Q: The target is a bacterial guanine deaminase, with this sequence: MCKNHAIIDQRMSEVVEFSKEHVNAGGIPFTAFVVNDKGEILGRGVNRVLENNDPTAHAEVEAIRDACKNTNKPHLRGMTLIASGEPCAMCYLNALYSGIGKVLFAADANEAAVHGFDYRSTYSMLADFPTRWPILINKHETKGALEPFKILLEKRTLG

The binder is a nanobody, which starts as: QVQLVESGGGLVRPGGSLRLSCAASGSNLKFYTMGWYRQAPGKQRELVARISSEGDTVYADSVKGRFTISRDNAKNAVYLQMNSLKPEDTAVYYCNAIDSFNTAIQYWGQGTQVTVSS

Structure prediction before any mutation:
Amino acid sequence: MCKNHAIIDQRMSEVVEFSKEHVNAGGIPFTAFVVNDKGEILGRGVNRVLENNDPTAHAEVEAIRDACKNTNKPHLRGMTLIASGEPCAMCYLNALYSGIGKVLFAADANEAAVHGFDYRSTYSMLADFPTRWPILINKHETKGALEPFKILLEKRTLG
Amino acid sequence: QVQLVESGGGLVRPGGSLRLSCAASGSNLKFYTMGWYRQAPGKQRELVARISSEGDTVYADSVKGRFTISRDNAKNAVYLQMNSLKPEDTAVYYCNAIDSFNTAIQYWGQGTQVTVSS
């Protein structure tokens, strides 16, 4: 846990100010930082879904990707995600997968919903089994489907 | 792509009523926050009413108690019941949909004219 609350308060104010700048530039009010236990910013993100034609380019995803790039590691174990708006279910899952230990947000999902950004349905949807999502999901029986797995096992044995 | 088509606009006397409809195609509206906005000549577009995918509503102060937004997900449509109409309600009314999974993604209808005049 970062013991310097003043630095965290500063980072929270900064992520909100960053969100205002992003909105003024034509974006939506979602920005994020990844910080270490000293409060140093390791990564930054804004929503770039429309700019990049990337449906996963939420602020939190971008900040996590940026932090991993900057630290040259595929994980952010024990770090803190700081967000202007509460993460949707996809972004919470991304934080969990990366090993983020703490998530802080300025505006919660109910407050975002009141202002036109209602992603609260993502929480219940993604908590359900994927076969109940509005996506047709099937195993397609395919000859040789296990061969790539066997090749990797053989490489580890010979190696 | 979602397409939104408004209907139900027209000329009405002060104190009268109109019901606007917005029909959607191309996607299931149950995954969208739906809204009505309006724009009078020379003014900025303003929120009139919004309804979340779960049915929570927000209204502009100027229309509270007079307008009611509702949705019918089975018909893939959203409605605006406008009662006690005033001349200042005269505007083009636009239907809007904001994606619940990606709130950066939104769609607009072409608009329907509402005129409140003696």
């Amino acid at each position: 846990m970062c013991k310097n609350h003043a630095i965290i308060d500063q980072r929270m104010s900064e992520v909100v100010e960053f969100s205002k700048e992003h909105v003024n530039a034509g974006g939506i009010p979602f920005t994020a930082f990844v910080v270490n236990d000293k409060g140093e910013i390791l990564g930054r993100g804004v929503n770039r879904v429309l700019e990049n034609n990337d449906p996963t380019a939420h602020a939190e995803v971008e900040a996590i990707r940026d932090a991993c790039k900057n630290t040259n590691k595929p994980h952010l174990r024990g770090m803190t995600l700081i967000a202007s708006g509460e993460p949707c279910a996809m972004c919470y899952l991304n934080a969990l997968y990366s090993g983020i230990g703490k998530v802080l947000f300025a505006a919660d999902a109910n407050e975002a919903a009141v202002h036109g950004f209602d992603y609260r349905s993502t929480y219940s949807m993604l908590a359900d089994f994927p076969t109940r999502w509005p996506i047709l999901i099937n195993k397609h029986e395919t000859k040789g489907a296990l061969e790539p797995f066997k090749i990797l096992l053989e490489k580890r044995t010979l190696g | 792509q979602v397409q939104l088509v408004e209907s139900g606009g027209g000329l009405v006397r002060p104190g009268g009523s109109l019901r606007l409809s917005c029909a959607a195609s191309g996607s299931n509206l149950k995954f969208y926050t739906m809204g009505w906005y309006r724009q009078a000549p020379g003014k900025q577009r303003e929120l009139v009413a919004r309804i979340s995918s779960e049915g929570d509503t927000v209204y502009a102060d100027s229309v509270k108690g007079r307008f009611t937004i509702s949705r019918d997900n089975a018909k893939n449509a959203v409605y605006l019941q406008m009662n006690s109409l005033k001349p200042e309600d005269t505007a083009v009314y636009y239907c809007n949909a904001i994606d619940s999974f990606n709130t950066a993604i939104q769609y607009w209808g072409q608009g329907t004219q509402v005129t409140v005049s003696s």

Where do they meet?

A: Every structure and outcome here is a prediction, untested by experiment. Numbering runs straight along each chain, with no antibody scheme. The site includes the target's stretch from A113 to M125, part helix and part loop, along with I28, F30, N47, V49, L50, P55 and H58. The binder reaches it with F31 in CDR1, residues from 50 to 56 in CDR2, and 100 to 105 in CDR3.

Q: Do the binder swaps S100G and F101V make it stickier?

A: No, it is predicted to be far less sticky. In the parent sequence, S100 hydrogen-bonds to the backbone of the target's D118, while F101 rests against its T122 and M125. The mutant has no reliable placement, perhaps because glycine loosens CDR3 and valine covers less surface.

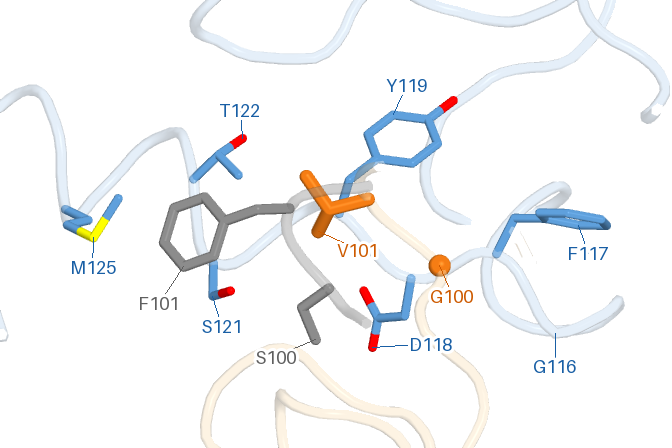
F101V and S100G near target D118, T122 and M125, with old side chains gray, new ones orange and target residues blue. Dashes in these pictures mark polar contacts in a single prediction; only those that persist from model to model count as bonds in the text.

Q: Would E54L be a step backward?

A: No, it is a predicted step forward. E54 in CDR2 only grazes the target's S121, whereas leucine lies against its R120. Arginine has a hydrocarbon stem beneath its charge, which plausibly suits a nonpolar neighbor. The parent sequence takes on L54.

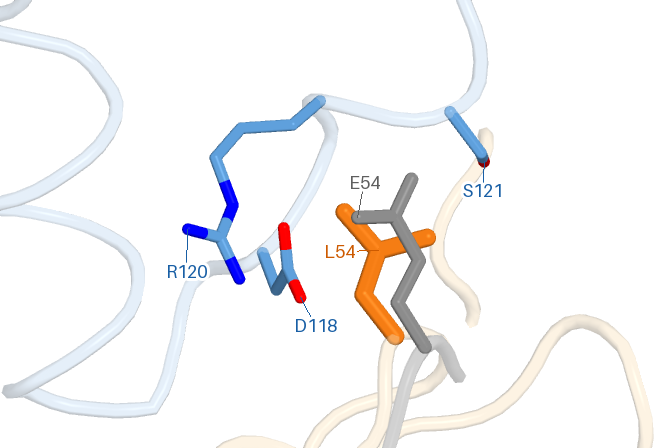
E54L beside target D118, R120 and S121.

Q: Could S52T, V58T, I98R and S100Y boost binding?

A: Yes, the prediction is for tighter binding. In CDR3, I98 hardly reaches the target's G116, but arginine hydrogen-bonds to that backbone and leans on F117. Y100 trades serine's bond to the target's D118 for packing on M125. In CDR2, T58 replaces packing on the target's V114 with a bond to its backbone. T52 keeps the bond to the target's R120 but lets go of D118, which the binder's S53 picks up. Credit can't be divided, and all four swaps join the parent sequence.

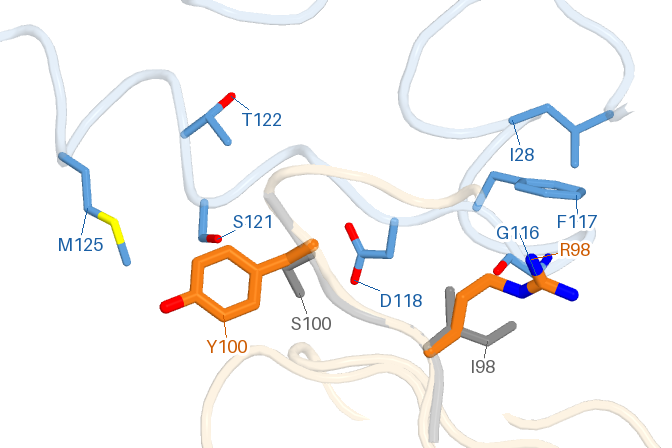
S100Y and I98R near target G116, F117, D118 and M125.

Q: Do F31P and Y100I make the binder stickier?

A: No, far less sticky in the prediction. Both parent rings touch the target's M125, and F31 also meets S121. Proline makes no lasting contact and isoleucine only skims the surface, suggesting that this helix favors larger side chains. The binder's R50 and S53 lose bonds too.

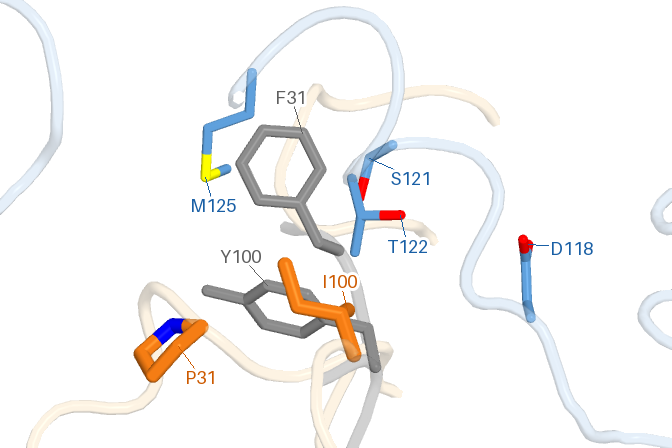
Y100I and F31P beside target S121, T122 and M125.

Q: Would T52S, R98I, T103P and A104D set it back?

A: Yes, predicted binding worsens sharply, and no dependable pose emerges. The old residues bond to the target's R120 and G116 and pack against F117, Y119 and L50. A charge beside the oily L50 may be costly, as may proline in CDR3, but the effects are entangled.

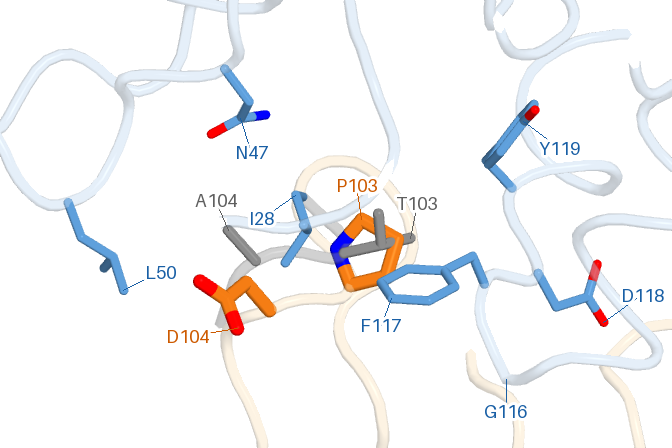
T103P and A104D near target L50, F117 and Y119.

Q: Could R98I with Y100P raise affinity?

A: No, it likely lowers the computed affinity. Isoleucine touches the target's G116 but cannot supply arginine's side-chain hydrogen bond, and the F117 contact goes. Proline gives up tyrosine's hold on the target's M125. The binder's R50 also loses its bond to the target's V114.

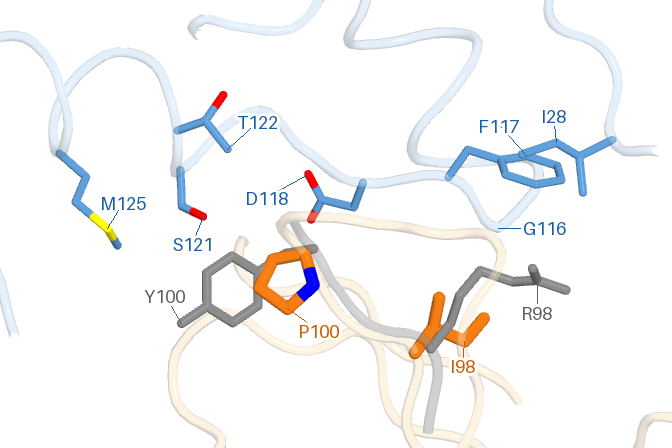
Y100P and R98I near target G116, F117 and M125.

Q: Do F31H, R98L, Y100W and F101Y add stickiness?

A: No, the mutant is modelled as much less sticky. H31 gains a hydrogen bond to the target's S121, and W100 spreads over S121, T122 and M125. However, the binder's 31 and 101 both leave M125, and L98 lacks arginine's G116 bond and F117 packing. The new contacts apparently don't make up for the old.

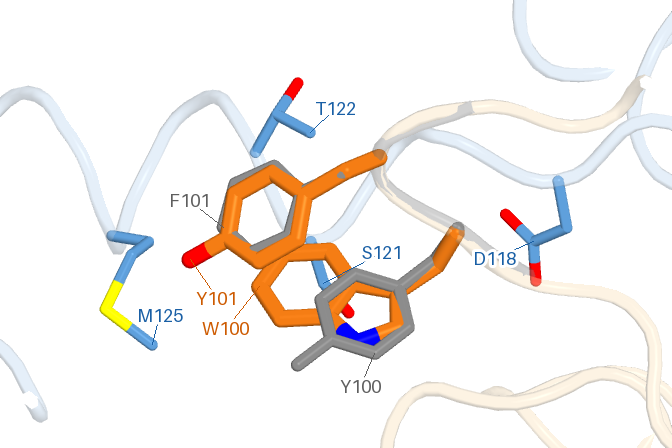
Y100W and F101Y beside target S121, T122 and M125.

Q: Would R50Y be a step backward?

A: No, the prediction is more like standing still. R50 in CDR2 bonds to the backbone of the target's V114 and lies against H115 and G116. Tyrosine does the same, adding V114 packing and a bond to G116, yet the extras bring no clear gain. A positive charge seems unnecessary here. The parent sequence keeps R50.

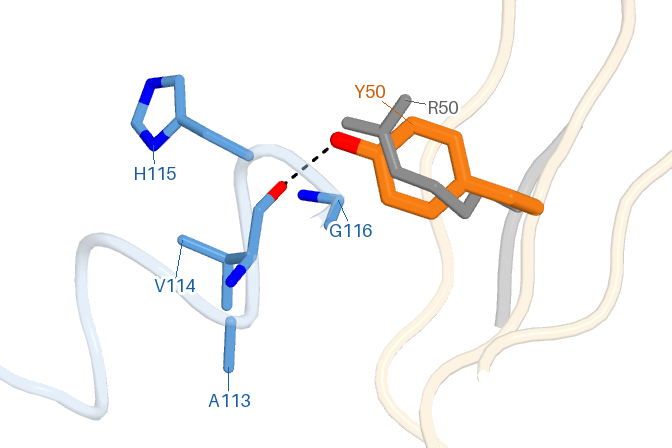
R50Y beside target V114, H115 and G116.

Q: Could T52L, L54I, F101R and T103K strengthen binding?

A: No, predicted binding falls steeply, with no trustworthy pose. Leucine lacks the hydroxyl that T52 offers the target's R120. F101 and T103 sit against the target's M125, F117 and Y119, largely nonpolar surfaces that may take poorly to long, charged side chains.

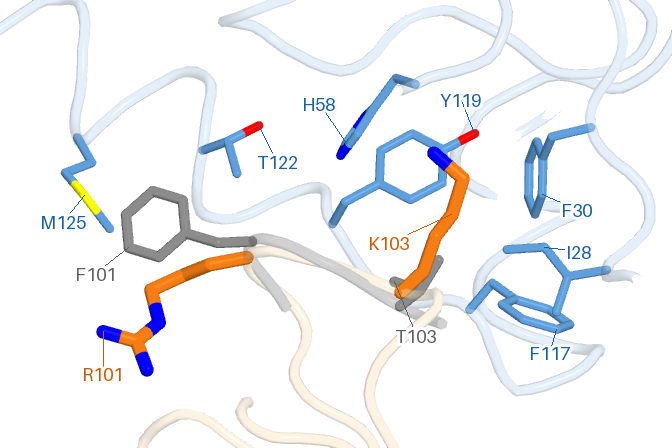
T103K and F101R near target F117, Y119, T122 and M125.

Q: Do L54I, R98L, Y100F and I105P make it stickier?

A: No, far less sticky by prediction, and its position is uncertain. The swaps at 54 and 100 look mild, and I105 only brushes the target's L50. Still, leucine removes the group R98 bonds with, and proline constrains the backbone, so either might unsettle CDR3.

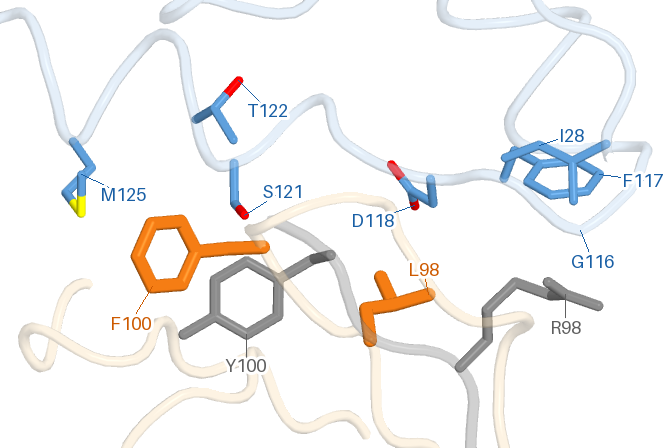
Y100F and R98L near target G116, F117 and M125.

Q: Would T33I, T52S, N102R and I105L be a setback?

A: Yes, a large predicted one, without a credible pose. T33 and I105 have little contact to lose. N102, however, hydrogen-bonds to the target's H58 and P55 backbone while nestling against V49 and P55. Arginine may be too long for that niche, though it isn't tested alone.

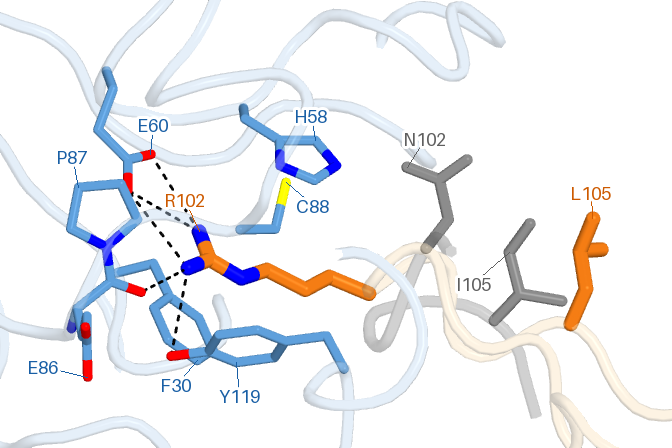
N102R and I105L near target F30, H58, E86 and Y119.

Q: Could T103P by itself boost binding?

A: No, it greatly reduces predicted binding. T103 packs against the target's F117 and Y119, and proline keeps only F117. That loss seems small for such a drop, so proline's rigid ring and missing backbone NH may also disturb CDR3. This swap could account for much of the earlier decline in the mutant containing it.

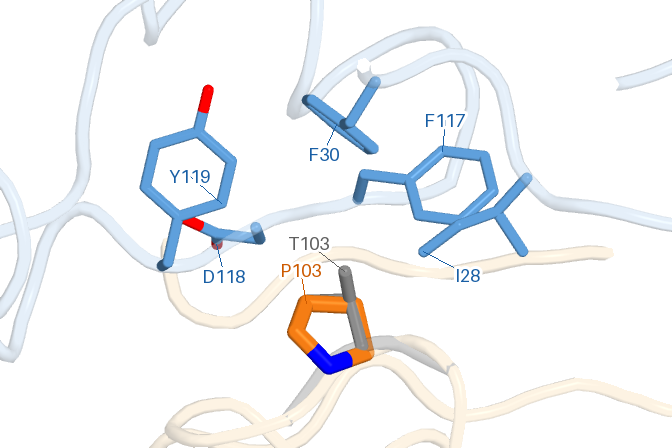
T103P beside target F117 and Y119.

Q: Do F31T and R98W make the binder stickier?

A: No, it is expected to be far less sticky, and it finds no convincing pose. Threonine offers the target's S121 and M125 less surface than phenylalanine does. Tryptophan is bulky and rigid, and may not fit where arginine reaches the target's G116 and F117.

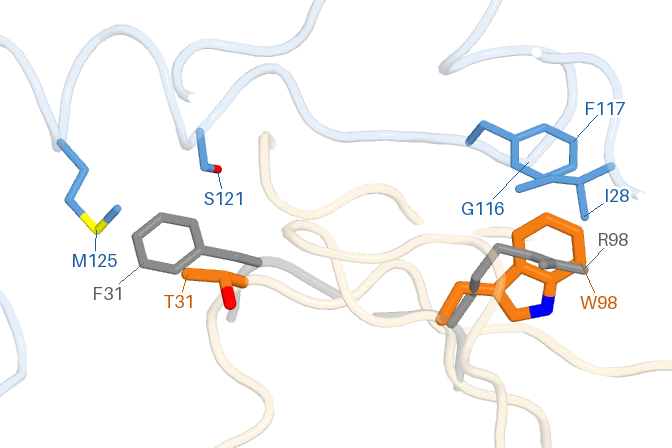
R98W and F31T near target G116, F117, S121 and M125.

Q: Would S53N, L54T, R98N and F101I be a step backward?

A: Yes, modelled binding worsens greatly, and the binder shifts. N53 and T54 lose hold of the target's D118 and R120, while N98 scarcely reaches G116. I101 retains the target's M125 but loses T122 and the backbone bond to H58. With the binder's F31 also detaching, fresh contacts from its T103 and A104 appear to be poor compensation.

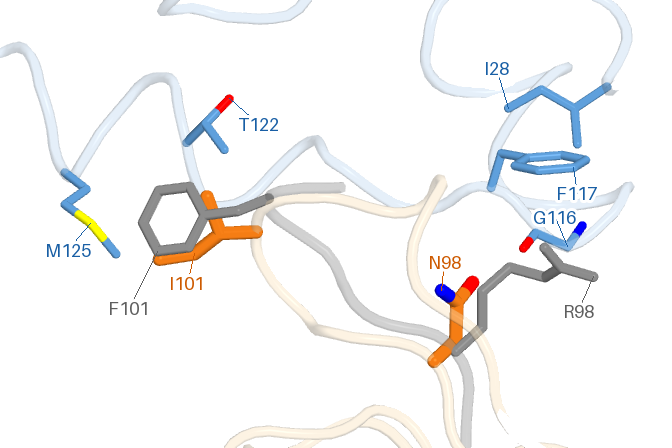
F101I and R98N near target G116, F117, T122 and M125.

Q: Could F31M, L54I, T58S and R98L improve affinity?

A: No, predicted affinity is far lower, and the placement is unreliable. Serine could in principle keep T58's bond to the target's V114, and isoleucine remains nonpolar. Losing the ring against the target's M125 or the bond to its G116 could matter more, but the cause is unresolved.

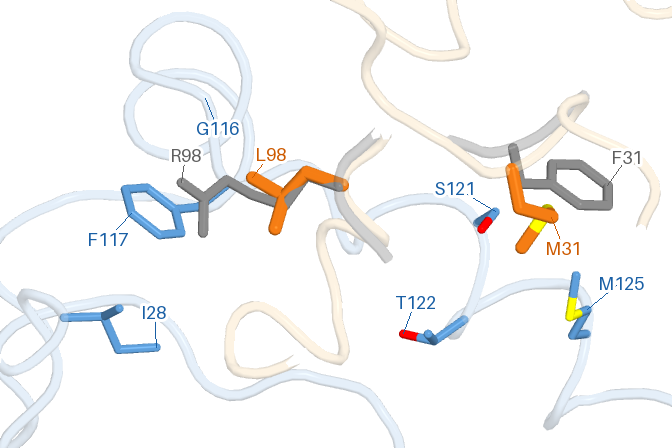
F31M and R98L, laid onto the parent's pose, near target G116, F117, S121 and M125.

Q: Do R50Y and D56E together make it stickier?

A: Yes, it is predicted to be stickier. Y50 keeps arginine's contacts with the target's V114, H115 and G116 and adds packing on V114. E56, like aspartate, touches V114 and forms a salt bridge with the target's R120. Since R50Y alone changes little, D56E probably helps, by itself or with tyrosine. Its extra length might ease the salt bridge, though the contacts don't show why. Both swaps enter the parent sequence.

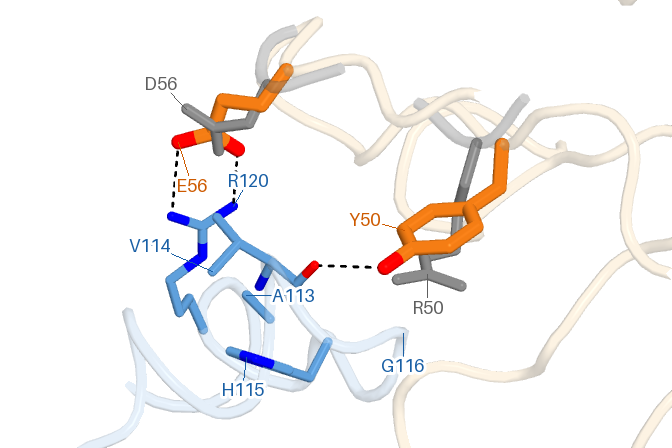
R50Y and D56E beside target V114, H115, G116 and R120.

Q: Would T52S with L54P set the binder back?

A: Yes, predicted binding is much worse. In this parent, T52 touches the target only lightly, as does serine. Proline abandons leucine's packing on the target's R120 and may bend CDR2, since neighboring S53 loses its backbone bond to the target's D118. The binder's F31 also slides from the target's S121 and M125 to P134.

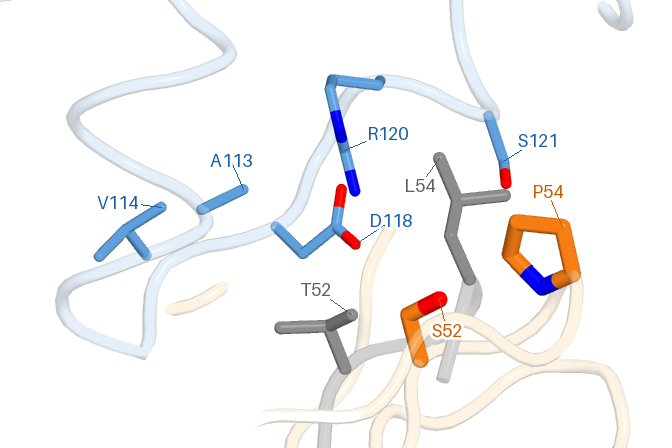
T52S and L54P near target D118, R120 and S121.

Q: Could S53D and N102L boost binding?

A: No, they likely weaken it greatly, and the prediction settles on no firm pose. S53 bonds to the target's D118, which could repel another aspartate. Leucine resembles N102 in size but has no amide to bond with the target's P55 and H58. Either change could be responsible.

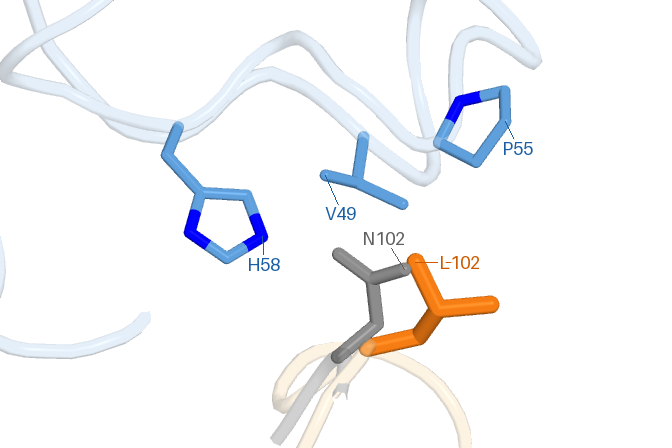
N102L, laid onto the parent's pose, beside target V49, P55 and H58.

Q: Which design comes out best overall?

A: The one carrying R50Y, S52T, E54L, D56E, V58T, I98R and S100Y. It is predicted to bind far better than the start, with a confidently modelled interface.

Its sequence is: QVQLVESGGGLVRPGGSLRLSCAASGSNLKFYTMGWYRQAPGKQRELVAYITSLGETTYADSVKGRFTISRDNAKNAVYLQMNSLKPEDTAVYYCNARDYFNTAIQYWGQGTQVTVSS

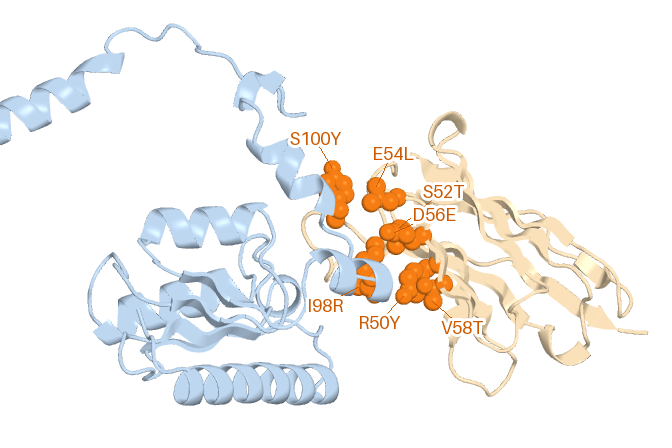
The whole final complex, with the target pale blue, the binder pale orange and side chains that differ from the start as orange spheres.

Q: What does this target want from a binder?

A: In CDR2, the predictions favor a side chain at 50 that both packs and bonds to the target's V114 backbone, and a small hydroxyl at 53 for its D118. The target's R120 suits leucine at 54 and an acid at 56, with glutamate preferred alongside Y50.

They also favor aromatic rings at binder positions 31, 100 and 101 around the target's M125. Arginine at 98 reaches the target's G116 and F117, and asparagine at 102 bonds to its P55 and H58. Compact T103 and A104 fit against the target's F117, Y119 and L50.

The clearest thing to avoid is proline at 103. Other warnings come from combined swaps and are less certain: prolines elsewhere in the binding loops, smaller side chains around the target's M125, replacing the binder's R98 or N102, an acid facing the target's D118, and new charges against its nonpolar patches.